Scientist: How does a binder hold on to a surface that mixes exposed strand backbone and hydrophobic side chains with charges of both signs? That is the problem posed by this site on a DUF695 domain-containing protein from Rhodobacterales.

The target is: MDHRIIEICYDLDAIPGRSPDNPCDPRVERFRDIAMARIDQVLSGDDLGYGVDAVIEFDRLRLRFVVQDFDAAEIRLDSELDGTAWNFPVEVLRYWDVKAAA

The starting design, a 94-residue minibinder, is: GSFSEFRIDFPKDGGPLTPEEYYKLIKKIKNNPSLSKEEKEKLLKELKFYHRLYQNARYNYEKLSEEEKKETSSFKDALEYAKKKLEEFLKILQ

Folding the sequences together gives this model.
């Protein structure tokens, strides 16, 4: 059973005041937690998907979401996150993963 | 901002580059002590450019009906070109 994944990547250097080499920086963790909660709410509110996990690796915060449709989820996120800090990812990956089984 | 501006697709049936390979190349470029900051930035931009060239060509080809695919080779040729360019770039990055 294969799931569609949207992975939203943010540049940790863009988070104000963070320590570059510290993945446990409270400002990064707060940004991560708020983004995961907000995006999960946006997706699950219309049954478009749900949050899976967040990974901090080097200079990237990578948030992963299972989605029902790549385009529908992307359009909804772009609309709902407009004007927020979360609408400035450096990458939005769209791929398939068997690991995120239902 | 726009999510589509930053979108990078990885097709289900595979392709020249998987998500894991993409991240490994990013790490390799960023961690290369022989590259200046400007060289790293250029290579990262080129990686994104060639992958997006492939994904766009693939999208444009795959949305054609079977009849449309038989009537013109232009989208198939663009896809093969984009795949070739991406593969050539990936060889340079080894």
């Amino acid at each position: 059973m294969d799931h569609r994944i949207i992975e939203i990547c943010y540049d940790l250097d863009a988070i104000p005041g963070r320590s570059p080499d510290n993945p446990c920086d409270p400002r990064v963790e707060r940004f991560r937690d708020i983004a995961m909660a907000r995006i999960d709410q946006v997706l699950s509110g219309d049954d478009l998907g749900y949050g899976v996990d967040a990974v901090i690796e080097f200079d990237r915060l990578r948030l992963r979401f299972v989605v029902q449709d790549f385009d529908a989820a992307e359009i909804r996120l772009d609309s709902e996150l407009d004007g927020t800090a979360w609408n400035f990812p450096v990458e939005v990956l769209r791929y398939w993963d068997v690991k995120a089984a239902a | 901002g726009s999510f589509s501006e930053f979108r990078i697709d990885f097709p289900k049936d595979g392709g020249p580059l998987t998500p894991e390979e993409y991240y490994k190349l990013i790490k390799k470029i960023k961690n290369n002590p022989s590259l200046s900051k400007e060289e790293k930035e250029k290579l990262l931009k080129e990686l994104k450019f060639y992958h997006r060239l492939y994904q766009n060509a693939r999208y444009n080809y795959e949305k054609l009906s079977e009849e449309e695919k038989k009537e013109t080779s232009s989208f198939k040729d663009a896809l093969e070109y984009a795949k070739k360019k991406l593969e050539e770039f990936l060889k340079i990055l080894q």

Colleague: Every structure and binding effect here is computed, not measured. Each step alters the best design so far, the incumbent, and is compared with it.

Scientist: What comes of arginine in place of the binder's Ser2, a loop residue that only grazes the target's Asp78 and Asn87?

Colleague: It ties by the score, so the incumbent stays. Arg2 makes a backbone hydrogen bond to target Asp78 and rests against Asn87 and Phe88, but those added contacts bring no evident advantage.

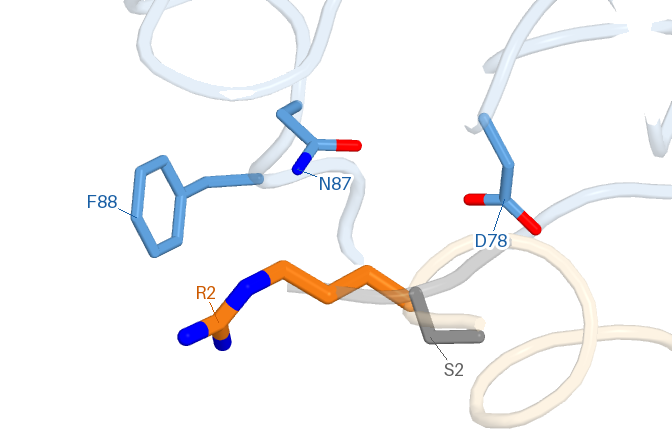
Arginine (orange) in place of the binder's Ser2 (gray), with target Asp78, Asn87 and Phe88 in blue. Dashes in these pictures mark polar contacts in a single prediction; the text counts only contacts that most of the models share.

Scientist: Binder Ile8, in the first strand, touches target Glu91 and pairs its backbone with Val92 and Arg94. What about tryptophan in its place?

Colleague: That is inferior by the score, and isoleucine stays. Trp8 keeps those interactions and adds target Leu93, so the contacts do not explain the loss. Perhaps the large ring fits awkwardly beside the paired strands.

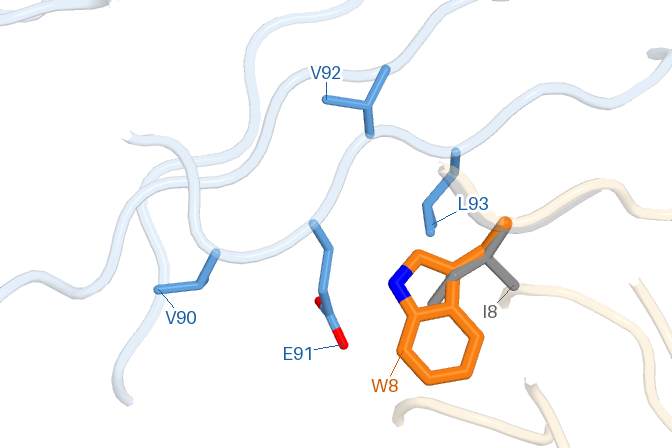
Tryptophan in place of binder Ile8, with target Val90, Glu91, Val92 and Leu93.

Scientist: Take three binder replacements together: lysine in place of Phe3, arginine in place of Ser4 and tryptophan in place of Phe10. In the loop, Phe3 nestles among target Ile8, Glu74, Leu77, Asp78, Leu81, Asn87, Pro89 and Val92, while Ser4 brushes Glu74. On the strand, Phe10 meets target Leu93 and Tyr95 and pairs with Arg94's backbone.

Colleague: By the score, the combination is far inferior and is dropped. No reliable bound arrangement emerges. Putting a charge into Phe3's largely hydrophobic pocket is a plausible cause, but this step cannot separate the three replacements.

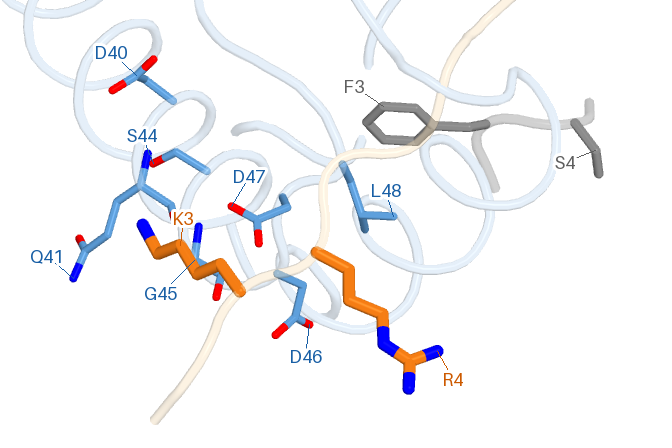
Lysine and arginine in place of binder Phe3 and Ser4, overlaid on the earlier pose, with target residues including Asp40, Gln41, Asp46 and Asp47.

Scientist: The binder's loop residue Lys12 forms a salt bridge with target Asp2 and leans on Trp96. How does glutamate fare in its place?

Colleague: It is level by the score and is not adopted. Glu12 still touches target Trp96, though it now puts a negative charge near Asp2. The salt bridge therefore seems dispensable.

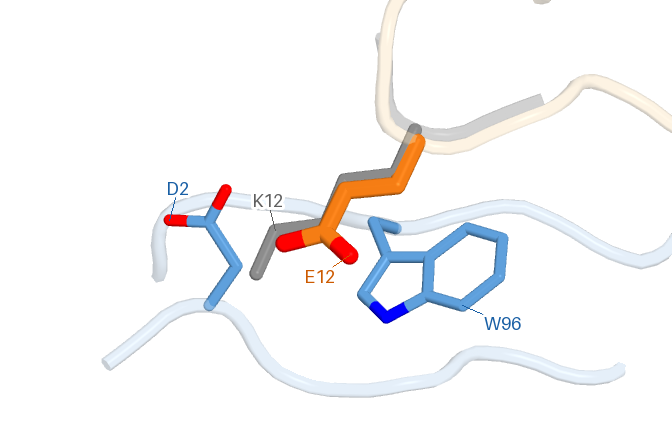
Glutamate in place of binder Lys12, with target Asp2 and Trp96.

Scientist: And leucine in place of Asp9, the binder strand residue that forms a salt bridge with target Arg94?

Colleague: The variant is inferior by the score, so aspartate remains. Leu9 lies against Arg94 but cannot balance its charge. A few contacts shift elsewhere, though the lost charge pair is the likely cost.

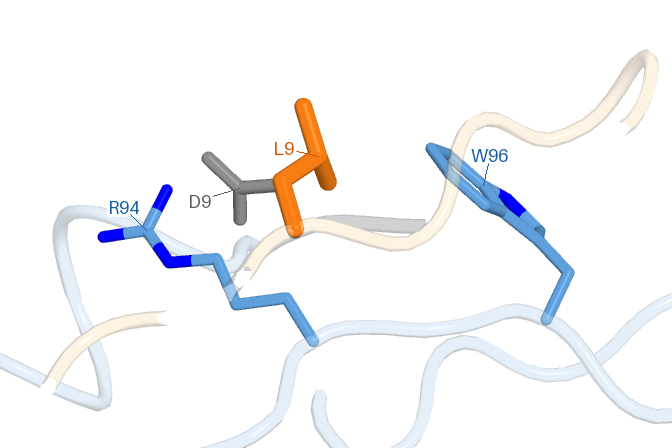
Leucine in place of binder Asp9, with target Arg94 and Trp96.

Scientist: Binder Phe6, in the loop before the strand, covers target Pro89, Val90 and Glu91 and shares a backbone hydrogen bond with Val92. What does tyrosine do in its place?

Colleague: The score is about the same, and the incumbent stands. Tyr6 makes the same contacts, suggesting that the ring does the work and the hydroxyl adds little.

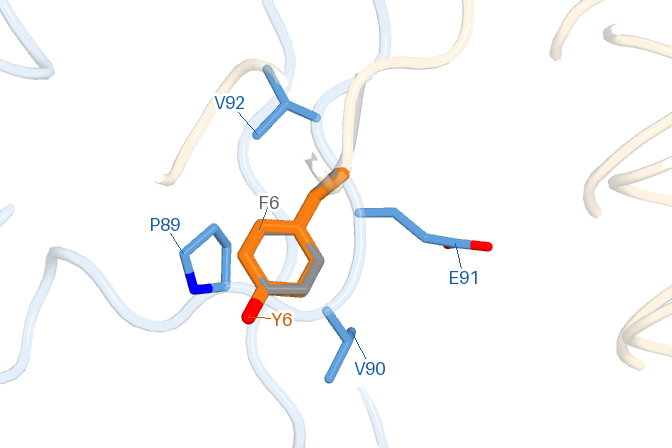
Tyrosine in place of binder Phe6, with target Pro89, Val90, Glu91 and Val92.

Scientist: What about histidine in place of the binder's Ser4, in the loop just within reach of target Glu74?

Colleague: The two are comparable by the score, so serine is kept. His4 also only skims Glu74. Binder Ile8 picks up target Leu93, without apparent benefit.

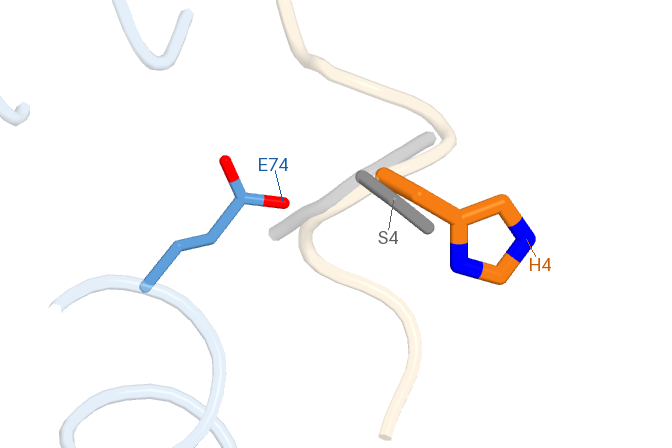
Histidine in place of binder Ser4, with target Glu74.

Scientist: Suppose the binder has arginine in place of Asp9, the strand's charge partner for target Arg94.

Colleague: That design is far inferior by the score and is set aside. It cannot be placed on the target with confidence. Leucine removes the attraction to Arg94, whereas arginine presumably turns it into repulsion, which would account for the larger loss.

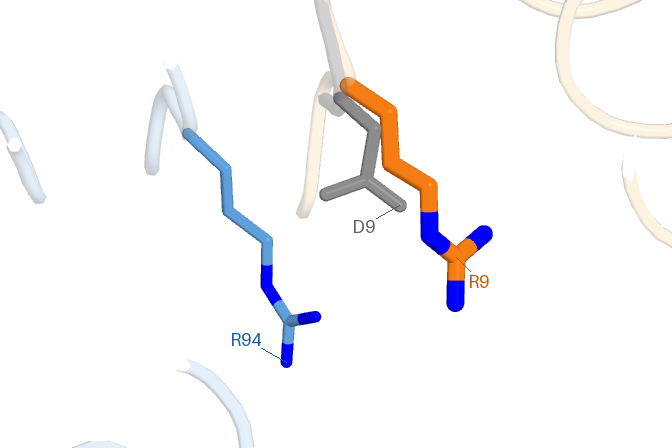
Arginine in place of binder Asp9, with target Arg94.

Scientist: In the binder's first helix, Lys27 forms a salt bridge with target Glu57 and touches Phe58. What happens with glutamine in its place?

Colleague: It makes no real difference to the score, and lysine stays. Gln27 keeps Phe58 but loses Glu57. Elsewhere, binder Tyr22 lets go of target Glu91, binder Tyr23 stops pressing on target Glu7, and binder Ile8 gains target Leu93. This salt bridge appears to matter little here.

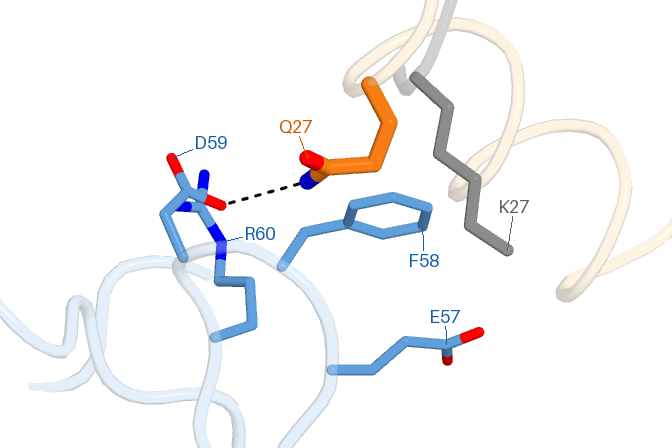
Glutamine in place of binder Lys27, with target Glu57, Phe58, Asp59 and Arg60.

Scientist: How about histidine in place of binder Phe3, the loop residue surrounded by target Leu77, Leu81, Pro89 and their neighbours?

Colleague: This replacement is far inferior by the score, so phenylalanine is retained. The prediction yields no dependable binding position. Histidine is aromatic but smaller and more polar, so the pocket probably needs a substantial hydrophobic group. That also fits the earlier combination containing Lys3.

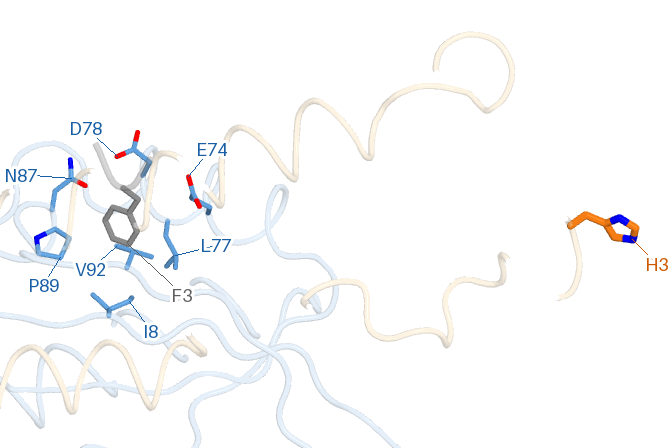
Histidine in place of binder Phe3, overlaid on the earlier pose, with target residues including Ile8, Leu77, Pro89 and Val92.

Scientist: And aspartate in place of the binder's Lys12, in the loop beside target Asp2 and Trp96?

Colleague: By the score it is far inferior, and it is discarded. Its position on the target is uncertain. Charge alone cannot explain this, since glutamate is tolerated. The shorter side chain may hold its charge less favorably or disturb the loop, but that is conjecture.

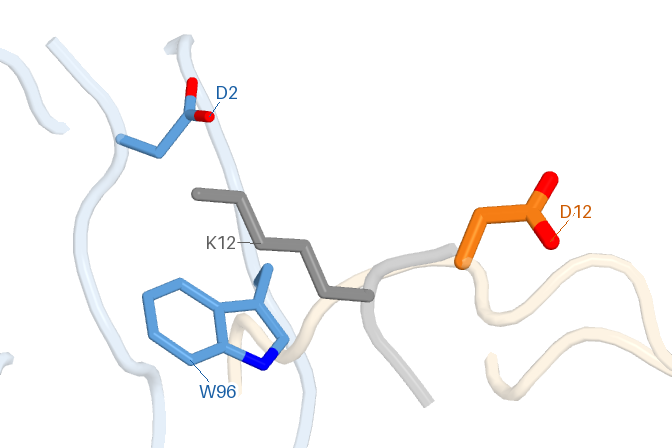
Aspartate in place of binder Lys12, overlaid on the earlier pose, with target Asp2 and Trp96.

Scientist: Lys84, in the binder's fourth helix, has no lasting contact with the target. What does asparagine do in its place?

Colleague: It matches the incumbent by the score and is not carried forward. Asn84 makes no consistent contact either, which probably explains the indifference, although binder Tyr23 no longer rests on target Glu7.

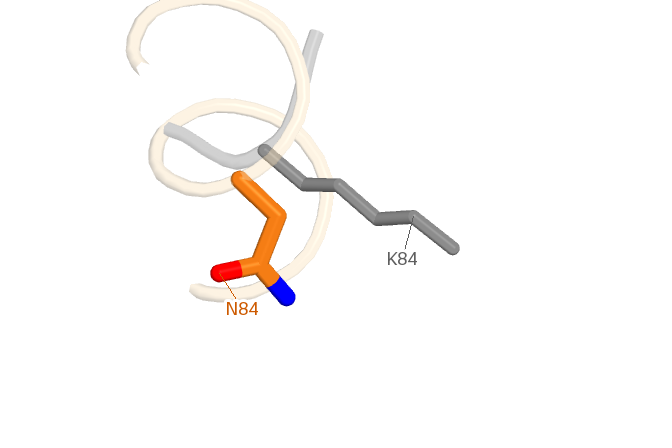
Asparagine in place of binder Lys84, with no target residue near enough to draw.

Scientist: Consider histidine in place of Arg7, leucine in place of Lys12 and methionine in place of Lys30. These binder residues, in strand, loop and helix, form salt bridges with target Glu74, Asp2 and Asp59 respectively. Arg7 and Lys30 also sit near like charges, target Arg94 and Arg60.

Colleague: Together they are far inferior by the score, and none is kept. There is no trustworthy model of the complex. Removing three salt bridges at once may be too much, but no single replacement can be blamed.

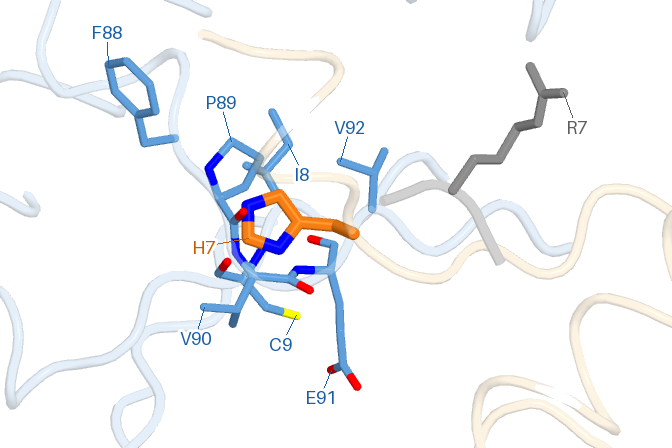
Histidine in place of binder Arg7, overlaid on the earlier pose, with target residues including Phe88, Pro89, Val90 and Glu91.

Scientist: Pro19, in the binder's first helix, touches target Tyr95. What about tyrosine in its place?

Colleague: It is superior by the score and becomes the incumbent. Tyr19 lies against target Glu7, Leu93 and Tyr95 and hydrogen bonds to Glu7 and Arg62. Binder Tyr23 gives up its packing against Glu7, while binder Lys30 gains target Phe58. Tyrosine probably suits this mixed patch because its ring covers hydrophobic surface while its hydroxyl reaches the charged groups.

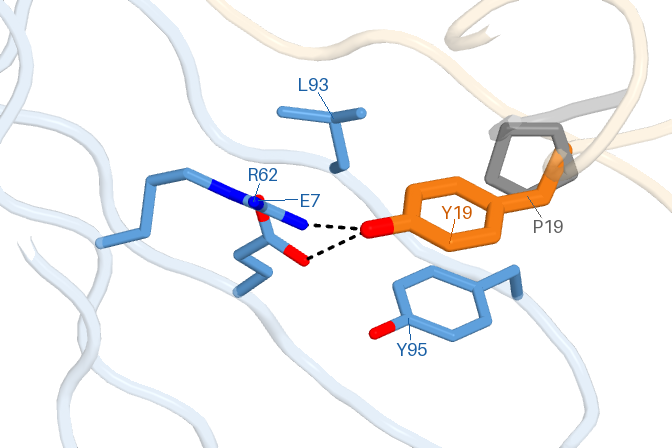
Tyrosine in place of binder Pro19, with target Glu7, Arg62, Leu93 and Tyr95.

Scientist: One helical turn along, binder Tyr23 now touches and hydrogen bonds to target Arg62. How does arginine fare in its place?

Colleague: By the score, this is superior to the Tyr19 incumbent, so both replacements go forward. Arg23 forms a salt bridge with target Glu57 and stays against Arg62. The new pair seems to outweigh both that nearby positive charge and a lost contact between binder Phe10 and target Leu93.

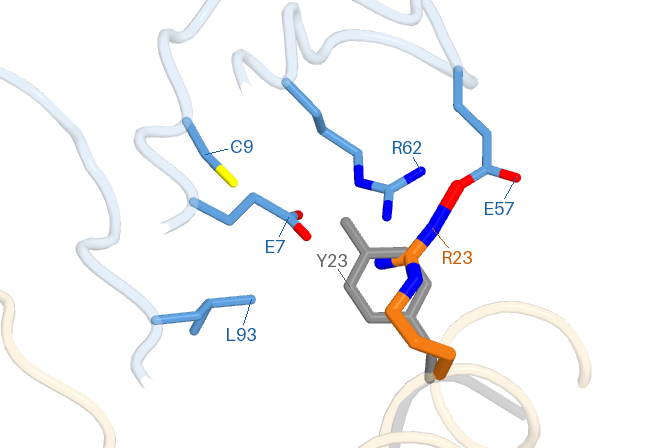
Arginine in place of binder Tyr23, with target Glu7, Cys9, Glu57, Arg62 and Leu93.

Scientist: What if the binder has glutamine in place of Lys12, aspartate in place of Asn32 and isoleucine in place of Gln55? Lys12 meets target Asp2 and Trp96, while Asn32, in a loop, and Gln55, in the second helix, have no regular target partners.

Colleague: The trio is superior by the score, and all three join the incumbent. Gln12 exchanges the salt bridge with Asp2 for a hydrogen bond and keeps Trp96. Asp32 and Ile55 make no persistent target contact, though they might act through overall charge or the binder's fold. The gain belongs to the set.

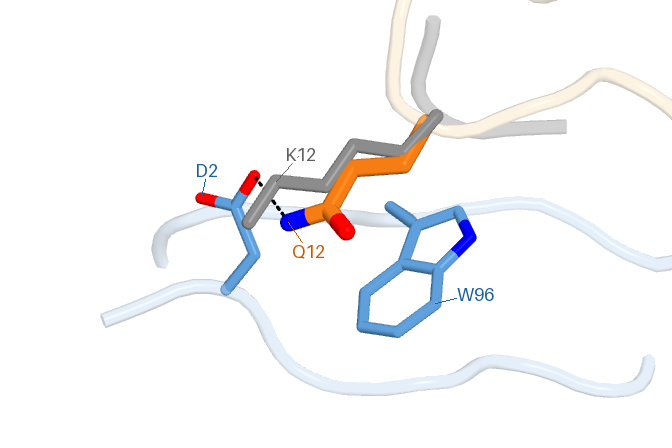
Glutamine in place of binder Lys12, with target Asp2 and Trp96.

Scientist: Which design is best overall?

Colleague: The one carrying Gln12, Tyr19, Arg23, Asp32 and Ile55. It is far superior to the start by the score, and its interface is predicted with confidence.

Its sequence is: GSFSEFRIDFPQDGGPLTYEEYRKLIKKIKNDPSLSKEEKEKLLKELKFYHRLYINARYNYEKLSEEEKKETSSFKDALEYAKKKLEEFLKILQ

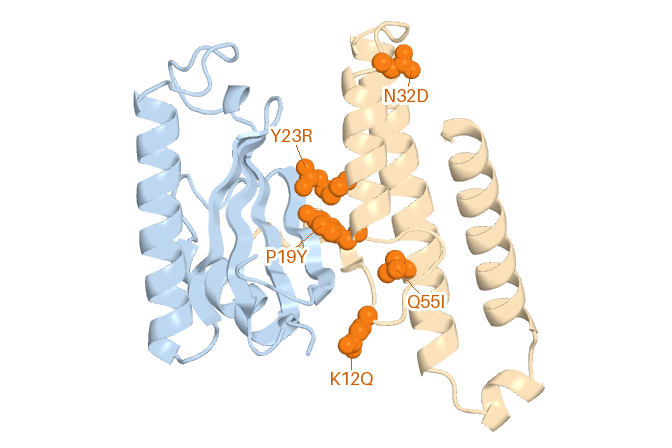
The whole final complex, with the target pale blue, the binder pale orange and side chains that differ from the start as orange spheres.

Scientist: So what does this target want from a binder?

Colleague: The predictions favor phenylalanine at binder position 3, in the pocket by target Leu77 and Leu81, and a strand paired with the backbone of target Val92 and Arg94. Along that stretch, binder position 6 takes phenylalanine or tyrosine, position 8 prefers isoleucine to tryptophan, and position 9 wants aspartate opposite target Arg94.

On the binder's helix, they favor tyrosine at 19, spanning hydrophobic and charged target residues, and alongside it arginine at 23, reaching target Glu57. Binder position 12 accepts lysine, glutamate or glutamine against target Trp96, with glutamine seen only in combination.

They argue against a polar residue at binder position 3, aspartate at 12, stripping the positive charges from 7, 12 and 30 together, and losing the acid at 9, above all to a positive side chain.